Engineer: The target is the poly(3-hydroxyalkanoate) polymerase subunit PhaE from Candidatus Methylumidiphilus alinenensis.

Target sequence: MDKGLEFFDAWAKTQKEFLETSINTQETFRAHWLDSMKKSQESFLSTTGAVDNPHTKEILKLFNAWIGTMINTSELFNGEFVKLQKSWGQTLENQIEQSKEMTKVFSAYIEKAGTK

Starting minibinder: DFRKEAFRIFFEFLLNRHERFFEREFREKYGKSGFSPFLRAVFRAYLFHVRFTFYPYLKEFLA

Predicted complex (target, then binder):
């Protein structure tokens, strides 16, 4: 195997590892954010149950509905982001495979040109 | 020596091709869709990492 192909393969593995780590970190952050929002909503509902003032209780109810909408919207976006991340990883693998084939062809061509 | 120069030009071509393809793919699939700031940040970090690491690797392998 040619040194050019070895160089490219080593570099490509580094890019795959970096991309996977970055995506996993982002997924962990999103999961923690959603969990934090759900816990805040649960705490808010407990507080609403303890409120005696009917006017204040109605305002808190509307605010809770708004929080619920934000959580549902965030869950939908999270689903779309998982799809995008999978597509991104697949694109990287395809590009690496194509580049490996191009490197093989180029290396063979250069070897022929250099030995003549 | 012409082999080193030929490989340098070829790998720079591959790097630019890779970056252009990813930029186009990102824009076409994710440009106007509601994607998170975090995914955009991951994409930018990836492209920066690609370029920042490429030339030191290339220099070591061709030296």
């Amino acid at each position: 195997m040619d040194k050019g192909l070895e160089f490219f393969d080593a570099w490509a593995k580094t890019q795959k590892e970096f991309l996977e780590t970055s995506i996993n970190t982002q997924e962990t952050f999103r999961a923690h954010w959603l969990d934090s929002m759900k816990k805040s909503q649960e705490s808010f509902l407990s507080t609403t149950g303890a409120v005696d003032n009917p006017h204040t209780k109605e305002i808190l109810k509307l605010f809770n509905a708004w929080i619920g909408t934000m959580i549902n919207t965030s869950e939908l976006f999270n689903g779309e982001f998982v799809k995008l991340q999978k597509s991104w990883g697949q694109t990287l693998e395809n590009q690496i495979e194509q580049s490996k084939e191009m490197t093989k062809v180029f290396s063979a061509y250069i070897e022929k040109a250099g030995t003549k | 020596d012409f082999r080193k120069e030929a490989f340098r030009i070829f790998f720079e071509f591959l790097l630019n091709r890779h970056e252009r393809f990813f930029e186009r793919e990102f824009r076409e699939k994710y440009g106007k869709s509601g994607f998170s700031p975090f995914l955009r940040a991951v994409f930018r970090a990836y492209l920066f990492h690609v370029r920042f690491t490429f030339y030191p690797y290339l220099k070591e392998f061709l030296a």

Analyst: All structures and binding outcomes here are computed predictions, not measurements.

Engineer: With the starting binder as the template, what does E25->Q/F38->T do?

Analyst: It is predicted to impair binding. In the template, E25 on helix 1 rests against target T91, while F38 on helix 2 has no steady partner. The mutant removes a charge and an aromatic ring, but it cannot be placed reliably on the target, so the cause is unclear.

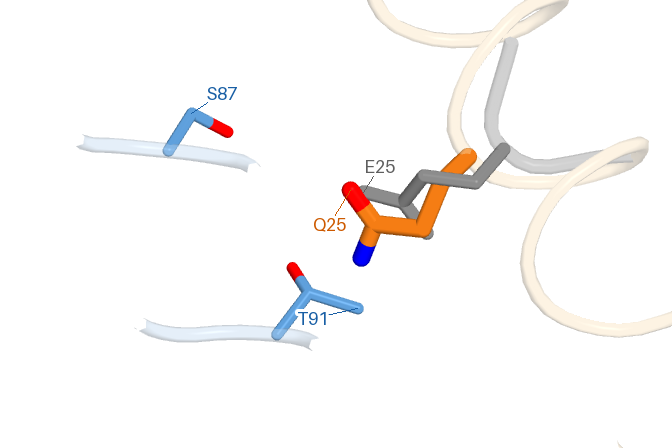
Binder E25->Q beside target S87 and T91, with the old side chain gray, the new one orange and target residues blue. Dashes in these pictures mark polar contacts in a single prediction; a bond that most other predictions lack is treated as absent in the text.

Engineer: What about F10->V?

Analyst: Predicted affinity falls. The binder's F10 ring lies across target M102, T103 and F106. No dependable bound structure emerges with valine, which is probably too short to cover this largely nonpolar patch.

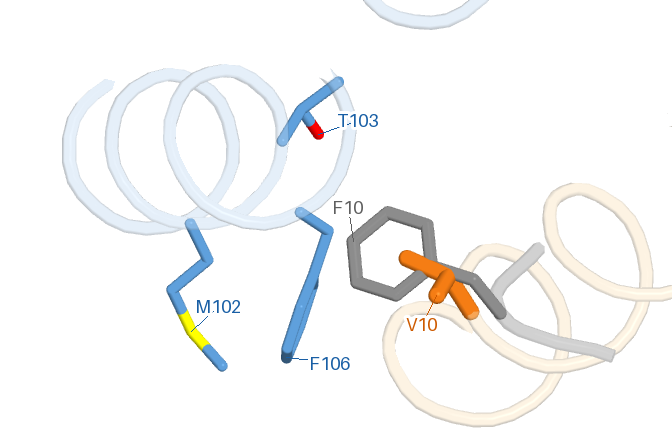
Binder F10->V with target M102, T103 and F106.

Engineer: And F7->L/L39->I?

Analyst: This mutant is expected to be a weaker binder. Binder F7 sits against target F106 and S107, and binder L39 grazes target F81 and L84. Both substitutions keep hydrophobic character while changing shape, so fit may be the issue, but the mutant's placement is uncertain and neither can be singled out.

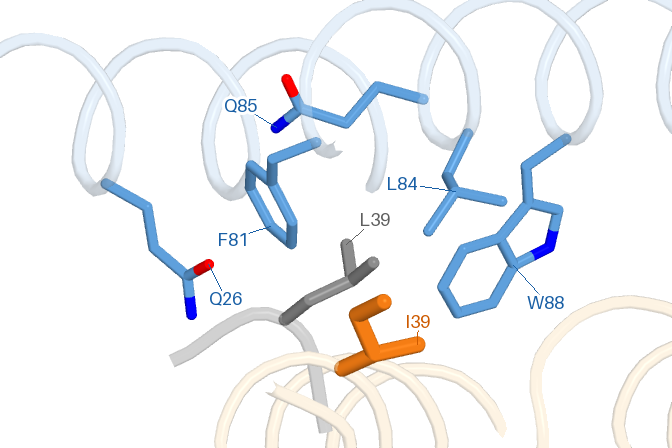
Binder L39->I near target F81, L84, Q85 and W88.

Engineer: How does L14->H/H18->I fare?

Analyst: It is predicted to improve binding, and it becomes the template. On helix 1, H14 keeps leucine's contacts with target F8, S99 and M102 and adds a hydrogen bond to that serine. Binder I18 still meets target Q95 and now reaches target W11. Nearby, binder R17 trades its bond to target Q98 for bonds to target S99 and the Q95 backbone. The pair plausibly matches the surface better, with a polar ring facing a hydroxyl and a hydrocarbon facing tryptophan, though their effects cannot be separated.

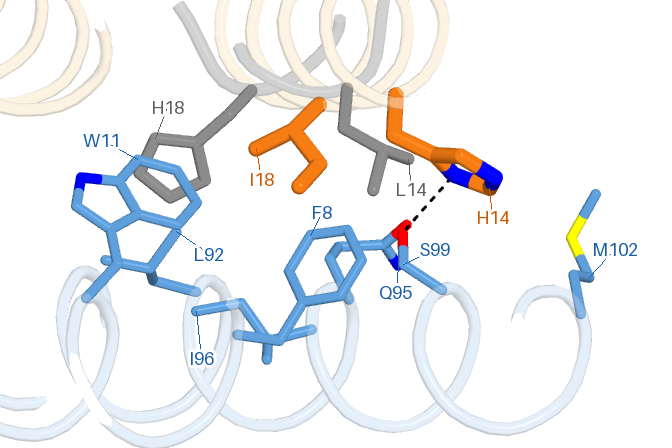
Binder L14->H/H18->I among target F8, W11, Q95, S99 and M102.

Engineer: What happens with F11->I/Y46->I?

Analyst: Predicted affinity falls sharply. In the template, binder F11 nestles against target G4, F7 and F8, and binder Y46 leans on target W88. Putting a smaller, beta-branched residue at both sites may loosen both helices, but there is no trustworthy complex to show which matters more.

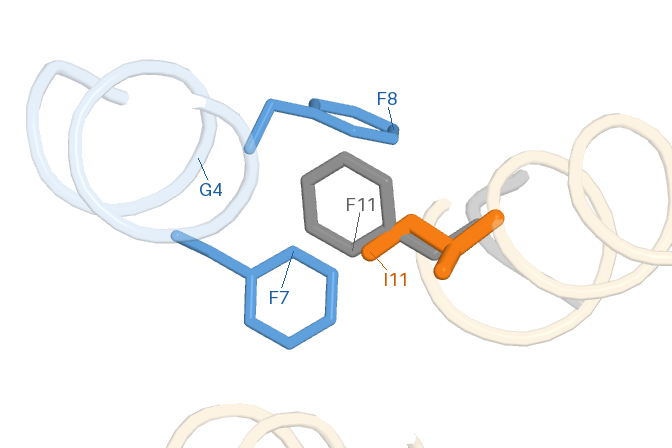
Binder F11->I with target G4, F7 and F8.

Engineer: And F21->L?

Analyst: It is predicted to be deleterious. Binder F21 spans target T91 and Q95, whereas leucine reaches only the glutamine. Binder R17 also returns to target Q98, giving up its bonds to target S99 and the Q95 backbone. New contacts elsewhere, including a bond from binder E25 to target S87, apparently do not compensate.

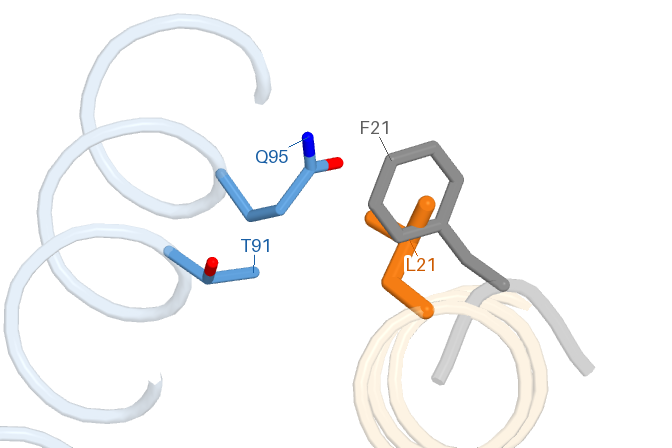
Binder F21->L beside target T91 and Q95.

Engineer: What does V42->A do?

Analyst: Predicted affinity rises, and the substitution joins the template. Valine on helix 2 touches target F81 and W88, while alanine keeps only the phenylalanine. A lost contact does not explain a gain. Alanine favors helices more than valine does and may ease crowding beside those rings, but both ideas are inferences.

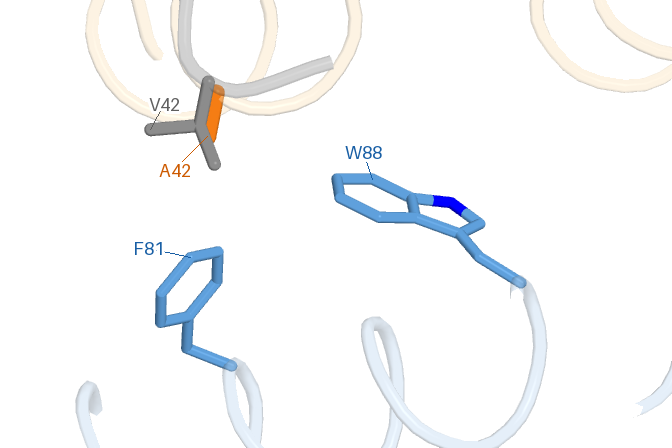
Binder V42->A with target F81 and W88.

Engineer: How about F21->Y/F22->L/F54->L/Y57->D?

Analyst: That is expected to be a much weaker binder. On helix 1, F21 and F22 together cover target W88, T91, L92 and Q95. On helix 2, F54 and Y57 both meet target F7 and W11, and the tyrosine hydrogen-bonds to target T14. Removing three rings and setting a charge beside nonpolar residues could be costly, but no convincing binding mode emerges, and the blame cannot be divided.

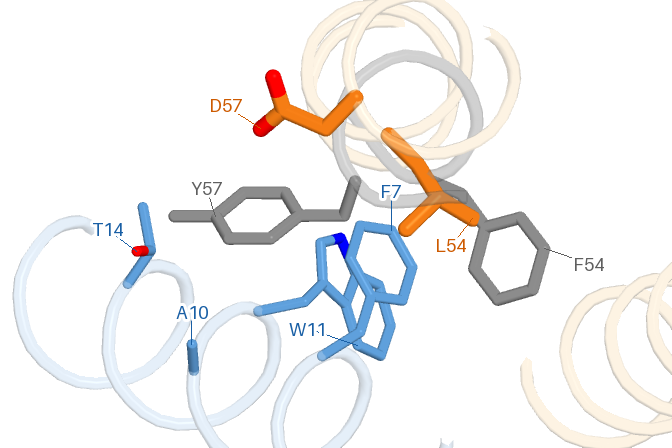
Binder F54->L/Y57->D near target F7, A10, W11 and T14.

Engineer: And E25->L/Y57->H?

Analyst: The pair is predicted to be beneficial and is carried into the template. Binder H57 retains tyrosine's contacts with target F7, A10 and W11 and its hydrogen bond to target T14, so a smaller polar ring seems to suit the site. Binder T53 now rests on that threonine too. Binder L25 loses glutamate's bond to target T91 and only brushes it. These contacts do not clearly account for the gain.

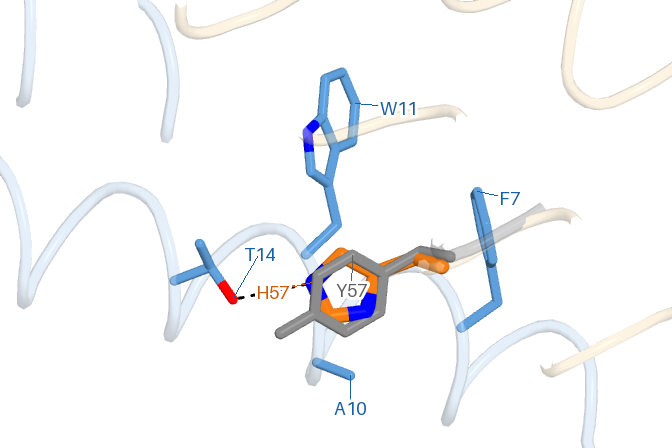
Binder Y57->H with target F7, A10, W11 and T14.

Engineer: What comes of F7->W?

Analyst: It is predicted to be neutral, so the template keeps phenylalanine. Tryptophan preserves the contacts with target F106 and S107 and extends to target G4 and T103. Binder F11 meanwhile loses target G4, so the larger ring may partly just redistribute the packing.

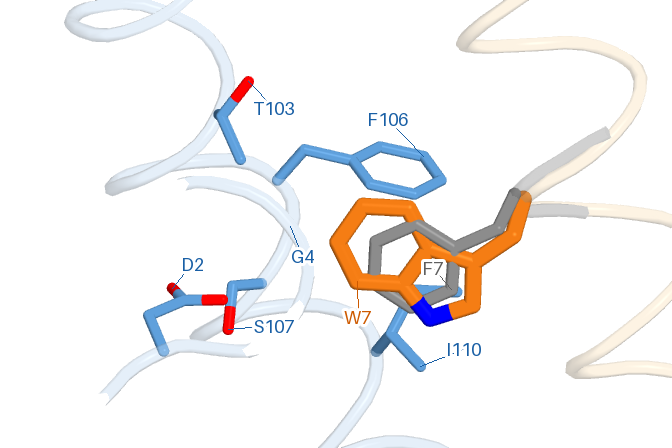
Binder F7->W among target G4, T103, F106 and S107.

Engineer: And F21->A?

Analyst: This one is predicted to impair binding. Like leucine at this position, alanine keeps target Q95 and loses target T91, suggesting that the ring's reach is useful in this template. Binder Y46 also loses a hydrogen bond to the backbone of target W88, although binder L25 gains contact with target S87 and W88.

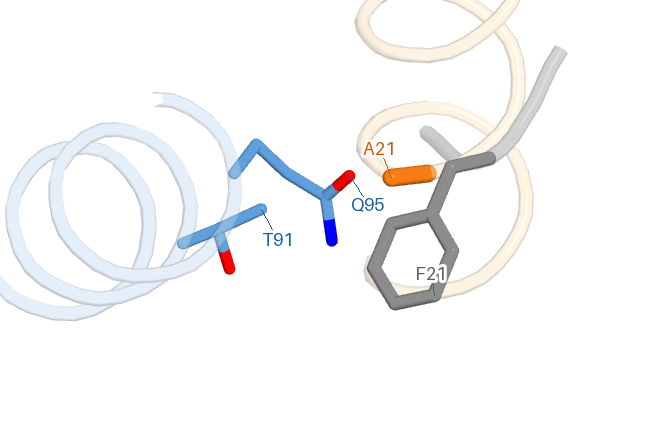
Binder F21->A beside target T91 and Q95.

Engineer: What about F11->W/H14->S?

Analyst: It is predicted to be strongly deleterious. Tryptophan may crowd the space that binder F11 fills against target G4, F7 and F8. Serine is probably too short to replace binder H14 across target F8, S99 and M102. With the bound arrangement unresolved, either or both could be responsible.

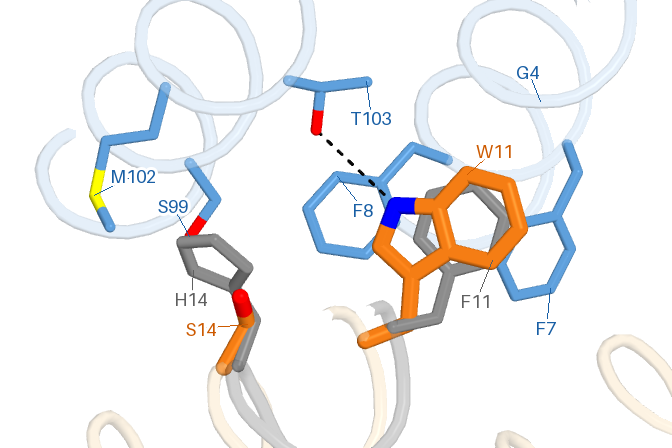
Binder F11->W/H14->S near target G4, F7, F8, S99 and M102.

Engineer: How does F43->H fare?

Analyst: Predicted affinity is about the same, and the template stays. Binder H43 lies against target W88 as phenylalanine does and adds a hydrogen bond to it. However, bonds from binder Y46 to the target W88 backbone and from the binder V50 backbone to target W11 disappear, so gains and losses may cancel.

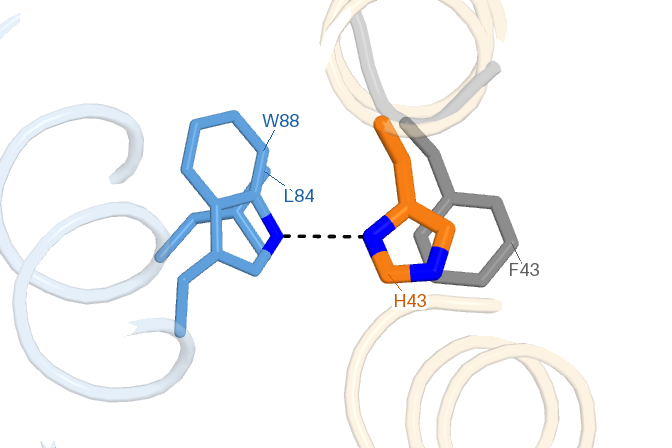
Binder F43->H with target L84 and W88.

Engineer: And R3->E/F38->R?

Analyst: This mutant is predicted to be neutral and is not kept. Binder E3 still touches target I110 but lacks arginine's bond to the backbone of target G114. Binder R38 holds on to target F77 and loses target F81. Both sites seem tolerant, perhaps because the carbon stems of these charged side chains supply enough packing.

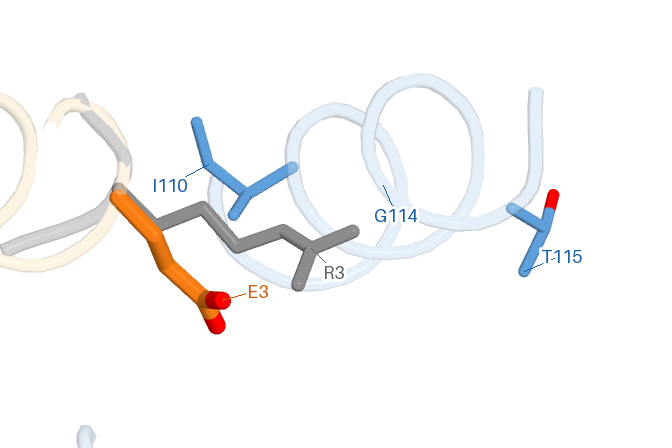
Binder R3->E near target I110, G114 and T115.

Engineer: What does F11->L/F38->M do?

Analyst: Predicted binding is essentially unchanged, as is the template. Binder L11 keeps target F7 and F8 while letting go of target G4, which binder F61 picks up. Binder M38 retains target F77 but not F81. An aromatic ring appears dispensable at both positions.

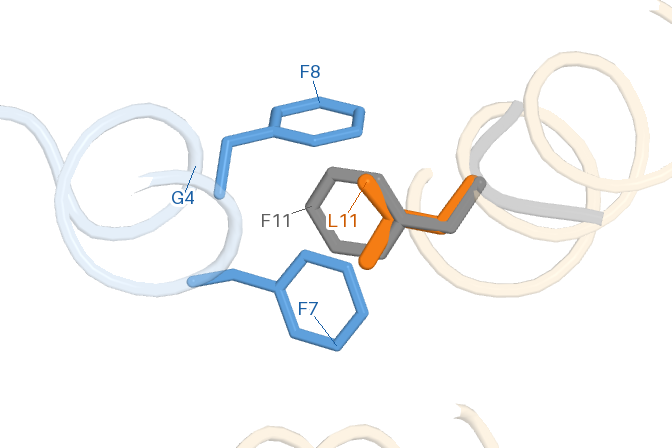
Binder F11->L with target G4, F7 and F8.

Engineer: And R3->E/F11->L/F22->L/F43->H?

Analyst: It is expected to be a stronger binder and becomes the template. Binder E3 keeps target I110, binder L11 keeps target F7 and F8, and binder H43 again adds a bond to target W88. Binder L22 retains target W88 and T91 but loses target L92. Further along helix 1, L25 settles on target S87, F26 meets target L84, and Y30 bonds to the backbone of target K83, while binder F21 slips off target T91. This repacking may underlie the gain. Three of the substitutions appear in neutral mutants, but they may act differently together, so F22->L cannot take sole credit.

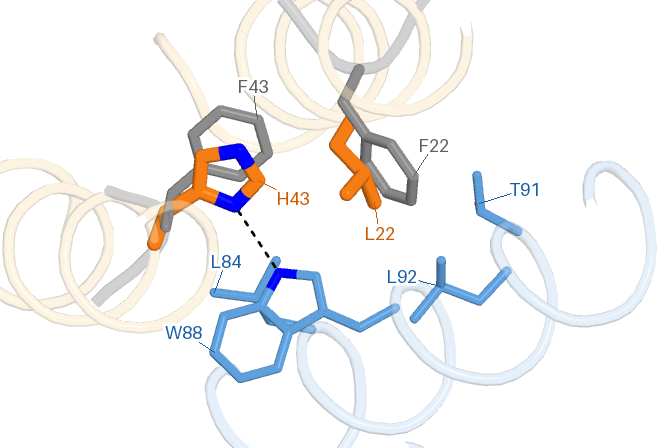
Binder F22->L/F43->H among target L84, W88, T91 and L92.

Engineer: Which design is best overall?

Analyst: That latest template, which is predicted to bind far better than the start and has a confidently modelled interface. It carries R3->E/F11->L/L14->H/H18->I/F22->L/E25->L/V42->A/F43->H/Y57->H.

Final sequence: DFEKEAFRIFLEFHLNRIERFLERLFREKYGKSGFSPFLRAAHRAYLFHVRFTFYPHLKEFLA

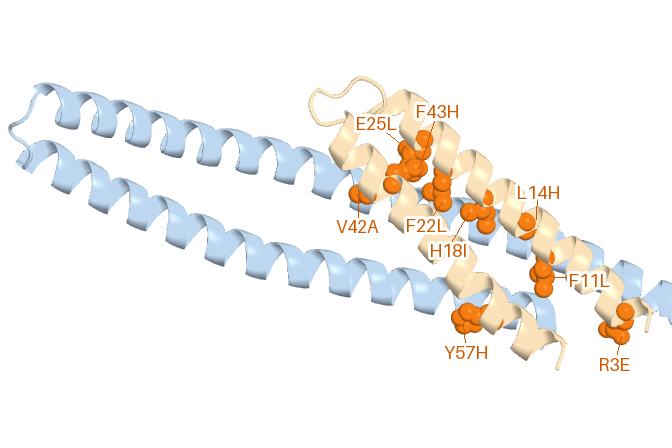
The final complex, with the target pale blue, the binder pale orange and side chains that differ from the start as orange spheres.

Engineer: So what does this target want from a binder?

Analyst: The predictions favor two helices with a broad hydrophobic face and a few well-placed hydrogen bonds. On helix 1, they favor rings at 7 and 10 against target F106, phenylalanine or leucine at 11 against target F7 and F8, and phenylalanine at 21 over target Q95. Histidine at 14 and isoleucine at 18 are favored as a pair, facing target S99 and W11, with binder R17 adding polar bonds.

On helix 2, they favor a small alanine at 42 beside target F81. Around target W88, the best design has binder L22, H43 and Y46. Against target F7 and W11 it has binder F54 and a polar ring at 57 that bonds to target T14. Binder positions 3 and 38 accept some variety.

The predictions argue against shrinking binder F10 or F21. The largest predicted losses come from changing several interface residues together, in mutants with isoleucine at 11 and 46, tryptophan at 11 with serine at 14, or aspartate at 57 among other substitutions. Extra bulk or an extra hydrogen bond does not by itself raise predicted affinity.